User: The target is a GIY-YIG domain-containing protein from bacteria, possibly one domain of a longer chain; this fold is best known from DNA-cutting enzymes. Its sequence is: MAIVYILFSETTNKIYTGSSHENDFSVRLKSHNAGKVRSTKFGKPWKLIHKEDFLTYNEARKRELFLKTGAGRNWIKNSVKIR
The binder is a nanobody, numbered sequentially along the chain, and the first baseline is: QVQLVESGGGLVQAGGSLRLSCAASGLTFGISITGWFRQAPGKEREFVAAINRGGSTKYADSVKGRFTISRDNSKNTQYLQMNSLKPEDTAVYYCAANVRRYGPGGPVETYWGQGTQVTVSS

Predicted complex (target, then binder):
């Protein structure tokens, strides 16, 4: 199993989209919040606002790549509630 | 509502074969990928095999060369052919599918069957 996740920073008012294997997600989120990921270093703390589950990592990665496009970011803006 | 129904489980001697089926119903959307997971007593559920819409397959290392996944899109059915079965293959086998409900750009949802018991005696 794998996931696509969307994090929100109240510090920067920005989102981050990523993917991981399901059993790696808690470690991955801790890395974001420990400042160990360059793309999210200055936005900590990050909170999970959206998650999608996938049978394989390849399907999760396809979804992540889409969400990082203009169309995907527009879908996030219109469909994902920050809280 | 999407439903996945497994069949073909049972008791078989080591070295034998079984064919599992999973039929999907209630679909208003396409299945992007479908597959099998299994759970043995006292163990976590594990990946067995998957097949995507284009026919590309993936297998767990423990079943490569013995198990074959296939799909018949005209019947919304997938199959797991299990050959050279071992006692270690004893588990409940679950059908699973990723379904895109809201068209292109929408989220993918995961659906699970209720499971079918496979028991391999030595």
């Amino acid at each position: 199993m794998a996931i696509v996740y969307i994090l929100f920073s109240e510090t920067t008012n920005k989102i981050y989209t990523g993917s991981s294997h399901e059993n790696d997600f808690s470690v991955r989120l801790k890395s974001h919040n420990a400042g160990k990921v360059r793309s999210t270093k200055f936005g900590k703390p990050w909170k999970l606002i959206h998650k999608e589950d996938f049978l394989t990592y390849n399907e999760a990665r396809k979804r992540e790549l889409f969400l990082k496009t203009g169309a995907g970011r527009n879908w996030i803006k219109n469909s994902v509630k920050i809280r | 509502q999407v439903q996945l129904v497994e069949s073909g489980g049972g008791l078989v001697q080591a070295g034998g074969s079984l064919r599992l089926s999973c039929a999907a119903s209630g679909l208003t959307f396409g299945i992007s990928i479908t597959g099998w997971f299994r759970q043995a007593p006292g163990k976590e559920r594990e990946f067995v095999a998957a097949i995507n819409r284009g026919g590309s397959t993936k297998y767990a290392d423990s079943v490569k060369g013995r198990f074959t996944i296939s799909r018949d899109n005209s019947k919304n059915t997938q199959y797991l052919q299990m050959n050279s079965l071992k006692p270690e293959d004893t588990a409940v086998y679950y059908c699973a599918a990723n379904v895109r409900r809201y068209g292109p750009g929408g989220p993918v949802e995961t659906y699970w069957g209720q499971g079918t018991q496979v028991t391999v005696s030595s």
Where does it sit?

Expert: On a patch around the target strand Glu52-Asp53-Phe54, the loop residues Leu55 and Thr56, and helix residues including Asn58, Glu59, Arg63, Phe66 and Trp75, with Met1 at one edge. Everything here, shapes and outcomes alike, is computed from modelled complexes, not measured. In the baseline, CDR3 does most of the work: the binder's Asn98 and Thr110 side chains hydrogen-bond to the backbone of target Leu55 and Asp53, Gly105 and Gly106 use their own backbones to reach Arg63, Pro107 packs against Glu52 and Trp75, and Val108 covers Phe54. From CDR1, Ile33 touches Leu55 and Glu59.

User: Take Asn98→Asp, Pro107→Arg and Thr110→Val, all in CDR3. How does that variant fare?

Expert: It is predicted to bind worse, so the baseline stays. The model gives no trustworthy placement, so the new contacts can't be read. One likely cost is at 110, where valine can't replace threonine's side-chain hydrogen bond to Asp53.

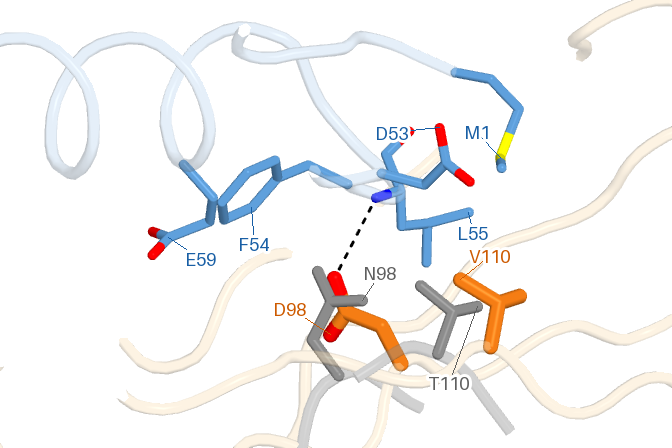
Asn98→Asp and Thr110→Val near target Met1, Asp53, Phe54, Leu55 and Glu59, with the old side chains gray, the new ones orange and the target's residues blue. Here and below, any dashes link polar atoms that lie close in one sampled model; a bond that most other predictions lack is treated as absent in the text.

User: And Gly105→Asp alone, at the CDR3 position facing target Arg63?

Expert: That is computed to be unfavorable, and the baseline is kept. Gly105 offers Arg63 a backbone hydrogen bond; with aspartate, the pose is too uncertain to show whether it survives. An acid near a positive arginine sounds suitable, so the contacts don't explain the loss.

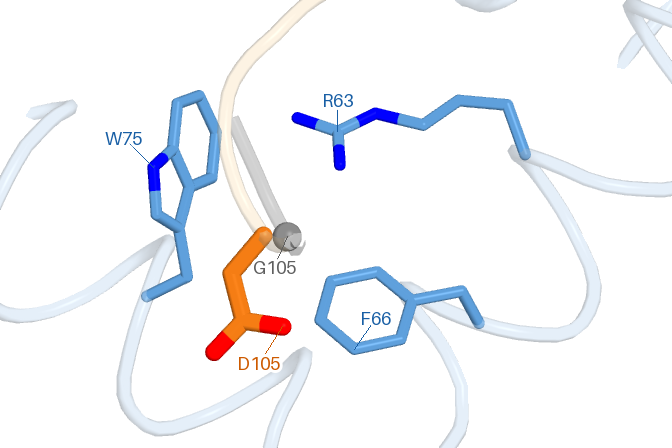
Gly105→Asp near target Arg63, Phe66 and Trp75.

User: What about Ile33→Leu in CDR1 with Ala96→Trp and Gly106→Asp in CDR3?

Expert: This variant is a poorer predicted binder and is dropped. Ile33 and Ala96 both pack on target Leu55, and Gly106 hydrogen-bonds to Arg63 through its backbone. No reliable new pose emerges. Tryptophan's bulk in place of tiny Ala96 may be part of the problem, but the three mutations aren't separated.

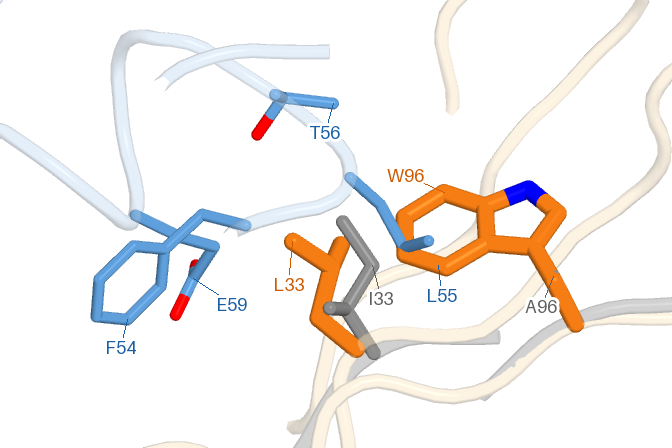
Ile33→Leu and Ala96→Trp laid onto the earlier design's pose, near target Phe54, Leu55, Thr56 and Glu59.

User: Next, Ala96→Val, Asn98→Tyr and Pro107→Asp, again within CDR3?

Expert: Worse again, by prediction, and the baseline is unchanged. The old residues give packing on Leu55, a hydrogen bond to Leu55's backbone, and packing on Glu52 and Trp75. Their replacements can't be placed with confidence. Asp107 would probably bring negative charge toward target Glu52, a poor match.

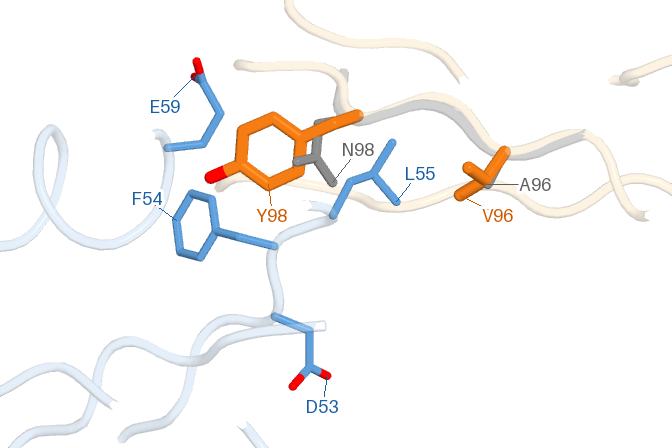
Asn98→Tyr and Ala96→Val laid onto the earlier design's pose, near target Asp53, Phe54, Leu55 and Glu59.

User: Then Pro107→Arg by itself?

Expert: It is predicted to bind about as well as the baseline, which therefore stays. Arg107 keeps contact with Glu52 and adds His50, but gives up Trp75. Nearby, Gly105's backbone gains a hydrogen bond to Trp75, while Ala96 loses Leu55. Opposite charge at Glu52 plausibly offsets the lost packing.

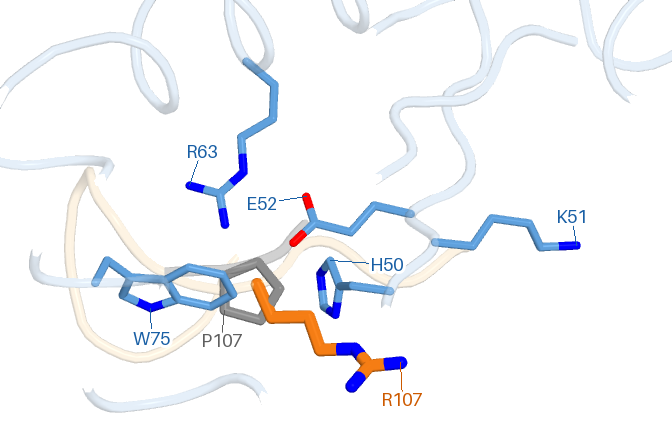
Pro107→Arg near target His50, Lys51, Glu52, Arg63 and Trp75.

User: How about Ile33→Val, Gly105→Tyr and Val108→Tyr?

Expert: This one is computed to be roughly level, so nothing is carried forward. Val33 keeps Ile33's contacts with Leu55 and Glu59. Tyr105 retains the backbone bond to Arg63 and adds packing on Phe66 and Trp75, while Tyr108 covers Phe54 and reaches Arg63. Against that, Asn98 loses its hydrogen bond to Leu55, which may cancel the aromatic gains.

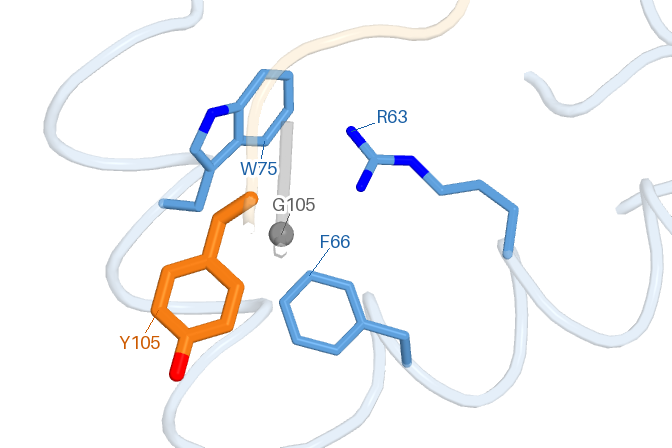
Gly105→Tyr near target Arg63, Phe66 and Trp75.

User: And Ala97→Leu, Asn98→Tyr and Pro107→Asn?

Expert: The variant is predicted to bind worse and isn't adopted. Ala97 only grazes Leu55, but Asn98 and Pro107 both make real contacts, with Leu55 and with Glu52 and Trp75. The new arrangement is unresolved. Larger side chains at 97 and 98 may crowd Leu55, though the trial can't say which mutation matters.

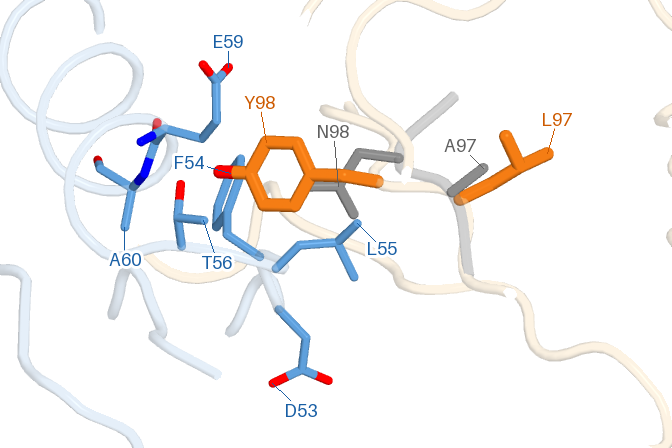
Asn98→Tyr and Ala97→Leu laid onto the earlier design's pose, near target Asp53, Phe54, Leu55, Thr56, Glu59 and Ala60.

User: Suppose CDR3 takes Asn98→Leu, Pro107→Arg and Thr110→Trp?

Expert: That is a poorer predicted binder, and the baseline holds. Leu98 has no polar group to replace asparagine's hydrogen bond to Leu55's backbone, a likely part of the cost. Trp110 is also far larger than the threonine that bonds to Asp53. The model settles on no dependable pose.

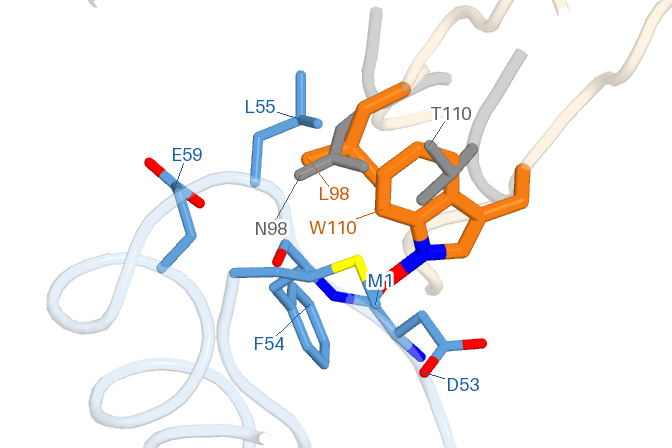
Thr110→Trp and Asn98→Leu near target Met1, Asp53, Phe54, Leu55 and Glu59.

User: What does Gly105→Glu do alone?

Expert: It is computed to be unfavorable, so glycine remains. As with aspartate here, the fate of the backbone bond to Arg63 is unclear, and opposite charge evidently isn't enough. The contacts offer no firmer reason.

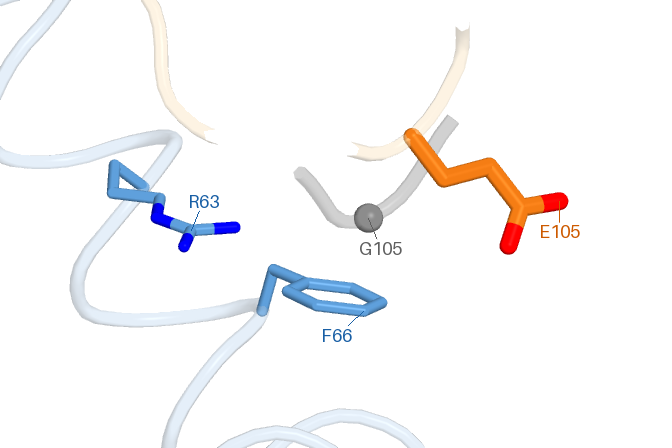
Gly105→Glu laid onto the earlier design's pose, near target Arg63 and Phe66.

User: And Gly105→Glu combined with Lys58→Glu in CDR2 and Val108→Asn in CDR3?

Expert: This variant is predicted to bind better, and all three mutations enter the baseline. Lys58 has no steady contact, whereas Glu58 packs on Thr56. Glu105 keeps the backbone bond to Arg63 and adds Phe66; Asn108 still covers Phe54. Elsewhere, the binder's Phe47 and Asn52 pick up Thr56, and Asn52 also meets Glu59. Since Gly105→Glu alone does poorly, the gain belongs to the combination, with no single mutation proven responsible.

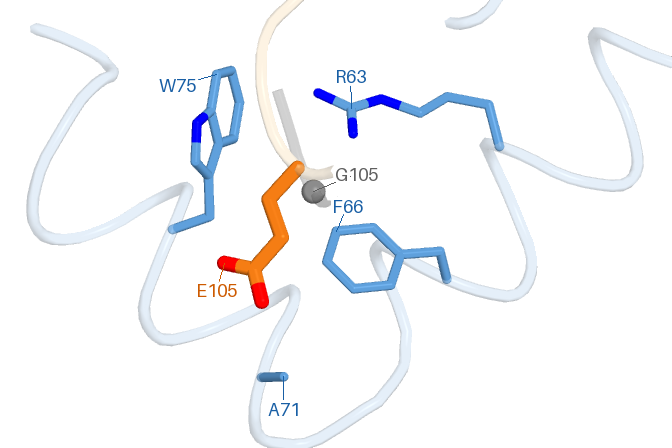
Gly105→Glu near target Arg63, Phe66, Ala71 and Trp75.

User: From this new baseline, what of Thr34→Val and Gly35→Val in CDR1 with Glu58→Tyr in CDR2?

Expert: It comes out about even in the prediction, and the baseline is retained. Val35 now packs on Leu55, as do Thr110 and Trp112. But Tyr58 loses Thr56, as do Phe47 and Asn52, and Ile33 lets go of Leu55. Contacts appear to shift from Thr56 to Leu55 without net benefit.

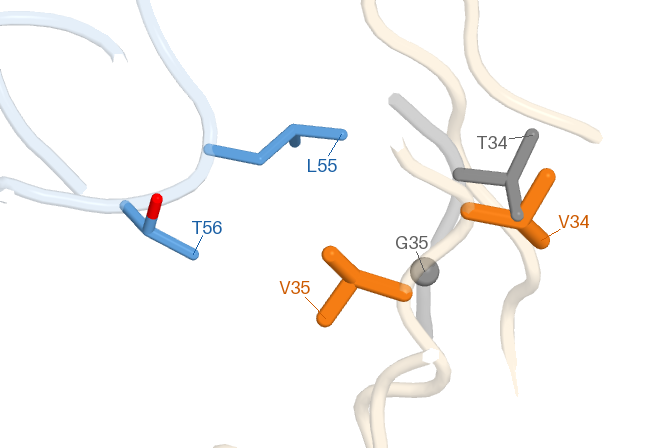
Gly35→Val and Thr34→Val near target Leu55 and Thr56.

User: Now Ile33→Ser alone, in CDR1?

Expert: It is computed to be favorable, and Ser33 joins the baseline. Ile33 packs on both Leu55 and Glu59; Ser33 keeps only Glu59. Fewer contacts with a better prediction suggests that a small polar side chain suits charged Glu59 better than a greasy one.

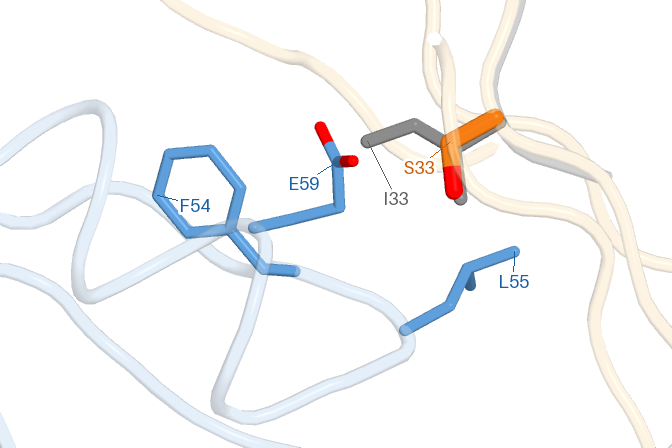
Ile33→Ser near target Phe54, Leu55 and Glu59.

User: How about Asn52→Arg in CDR2 with Gly106→Trp and Thr110→Val in CDR3?

Expert: This variant is predicted to bind far worse and is discarded. Asn52 currently hydrogen-bonds to Thr56 and packs on Glu59, while Gly106 and Thr110 make only light contact. No credible pose replaces them. Trp106 is a huge change from glycine and may not fit, but the mutations aren't tested apart.

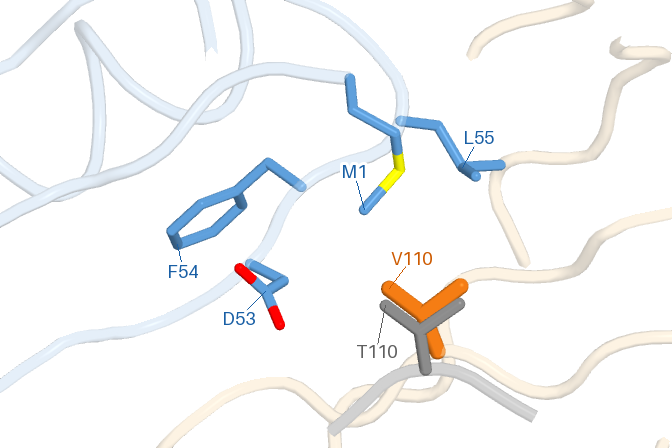
Thr110→Val near target Met1, Asp53, Phe54 and Leu55.

User: And Ser33→Gln, Gly35→Leu and Arg53→Ile, across CDR1 and CDR2?

Expert: It is a poorer predicted binder, so the baseline stands. There are gains: Gln33 hydrogen-bonds to Thr56, Leu35 packs on Leu55, and the backbones of residues 105, 106 and 108 reach Trp75, Arg63 and Glu52. However, Arg53 loses its backbone bond to Glu59 and most of its packing there, Phe37 leaves Met1, and Phe47 and Asn52 leave Thr56. Uncharged isoleucine is probably a weaker partner for acidic Glu59.

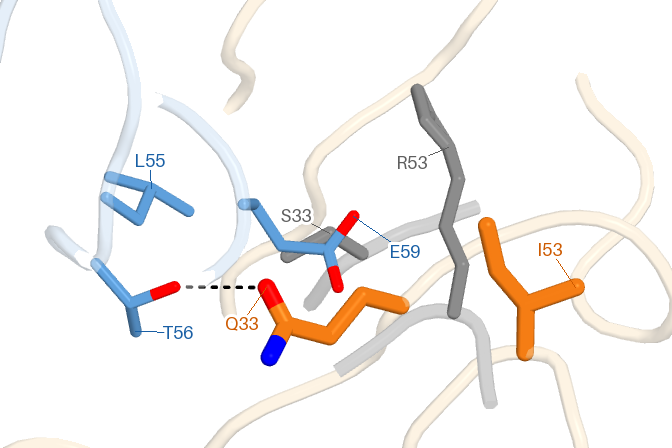
Ser33→Gln and Arg53→Ile near target Leu55, Thr56 and Glu59.

User: Then Thr34→Val, Arg53→Leu and Arg100→Glu?

Expert: The prediction is again worse, and none is kept. Val34 grazes Leu55 just as threonine does. Leu53 holds the backbone bond to Glu59 but not the packing, again without arginine's opposite charge. Arg100 sits near Arg63, like beside like, yet replacing it with glutamate yields no steady contact and no visible rescue.

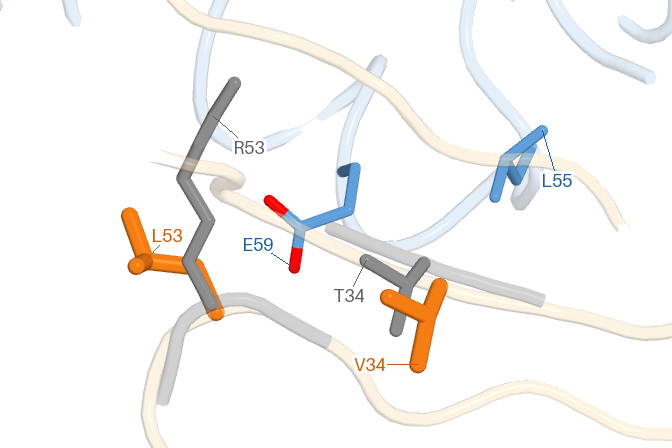
Arg53→Leu and Thr34→Val near target Leu55 and Glu59.

User: What if Ser33→Tyr is made alone?

Expert: It is predicted to bind far worse, and serine stays. Ser33 packs on Glu59; the tyrosine version has no pose worth interpreting. As this is a single mutation, the penalty is its own, most likely because a large aromatic ring replaces a small side chain.

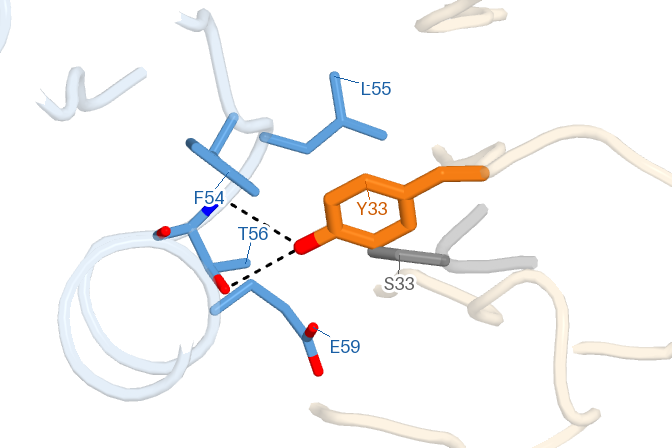
Ser33→Tyr near target Phe54, Leu55, Thr56 and Glu59.

User: And Ser33→Tyr with Gly106→Tyr and Pro107→Asp?

Expert: Also far worse, by computation, with the baseline untouched. Tyr33 is already costly alone, so the others can't be judged separately. Pro107's packing on Glu52 and Trp75 is put at risk too, and Asp107 again places an acid near acidic Glu52. The pose is unresolved.

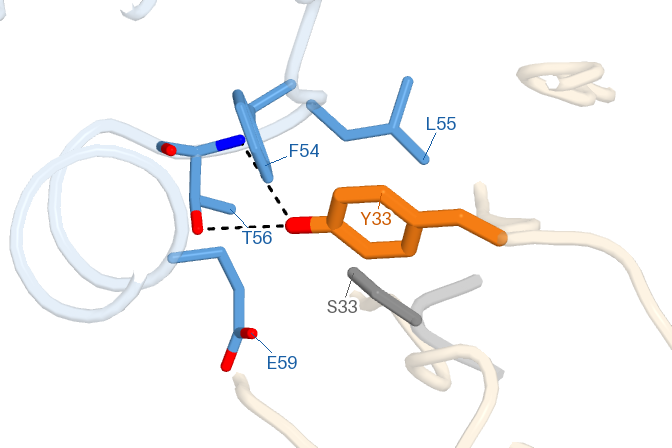
Ser33→Tyr, from the variant with two further mutations, near target Phe54, Leu55, Thr56 and Glu59.

User: What about Ser33→Leu, Asn108→Phe and Thr110→His?

Expert: This is computed to be strongly unfavorable and goes no further. Ser33 sits on Glu59 and Asn108 on Phe54, with Thr110 only lightly engaged. Their replacements are all bulkier, which may be why no convincing pose appears, though blame can't be divided.

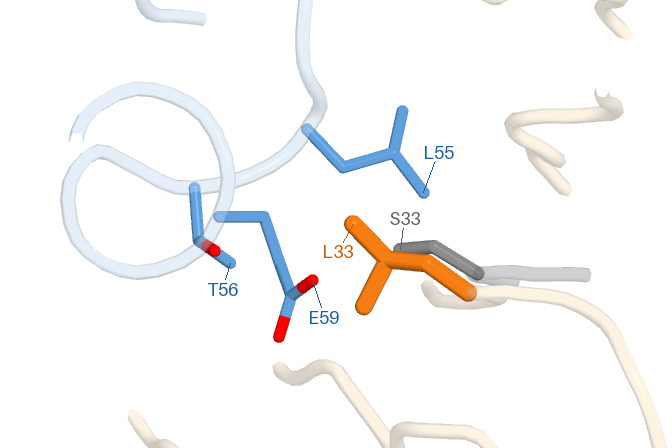
Ser33→Leu near target Leu55, Thr56 and Glu59.

User: And Phe29→Ser in CDR1 with Asn98→Asp and Thr110→Val in CDR3?

Expert: This variant is a better predicted binder, and all three mutations are carried forward. Residue 29 has no steady contact before or after. Asp98 keeps the packing on Phe54 and Leu55 and the side-chain bond to Leu55's backbone. Val110 turns light touches into packing on Met1, Asp53, Phe54 and Leu55, a plausible nonpolar match. Glu58 gains hydrogen bonds to Thr56 and Asn58, and Asn52 trades its Thr56 bond for one to Glu59, while Ser33 loses its Glu59 packing. The gain can't be assigned to one mutation.

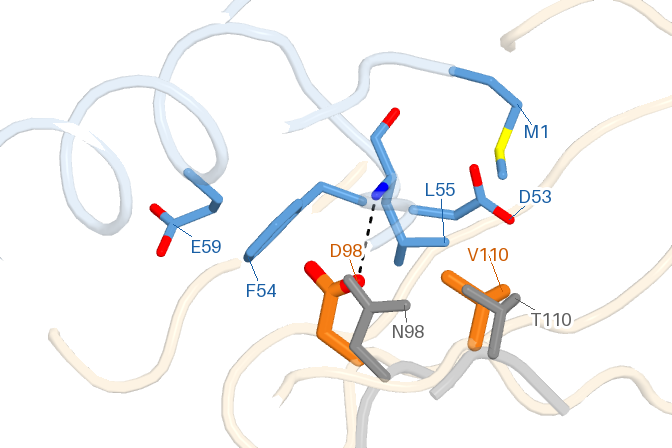
Asn98→Asp and Thr110→Val near target Met1, Asp53, Phe54, Leu55 and Glu59.

User: Which design is the overall best?

Expert: This last baseline, predicted to bind far better than the start, with moderate confidence in its modelled interface: QVQLVESGGGLVQAGGSLRLSCAASGLTSGISSTGWFRQAPGKEREFVAAINRGGSTEYADSVKGRFTISRDNSKNTQYLQMNSLKPEDTAVYYCAADVRRYGPEGPNEVYWGQGTQVTVSS

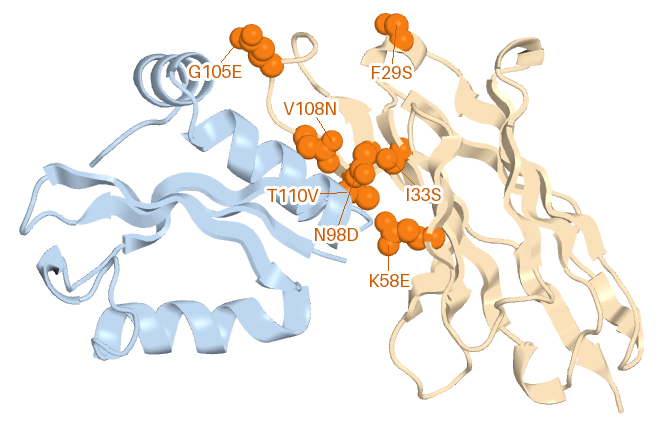
The whole final complex, with the target pale blue, the binder pale orange and the side chains that differ from the start shown as orange spheres.

User: So what does this target want from a binder?

Expert: The predictions favor a CDR3 that lies along Asp53, Phe54 and Leu55. Position 98 wants a side chain that can hydrogen-bond to Leu55's backbone: Asn and Asp both serve, while Tyr and Leu appear only in losing combinations. Position 110 can be nonpolar valine in the final setting, though it also occurs in poorer variants. Asn108 suits Phe54 and the neighboring strand.

At 105, acids alone are unfavorable, yet Glu works alongside Glu58 and Asn108, so context matters. Gly106 is best left small, since every larger replacement tried sits in a losing combination. Pro107 packs well on Glu52 and Trp75; Arg is tolerated alone, but Asp is doubtful beside Glu52.

Position 33 has the clearest evidence: Ser improves on Ile, and Tyr is strongly disfavored. In CDR2, Glu58 reaches Thr56 and Asn58, and Arg53 looks worth keeping near acidic Glu59, though its replacements were never tested alone. Above all, the predictions warn against adding bulk at 33 and 106, and against assuming that opposite charge alone will pay.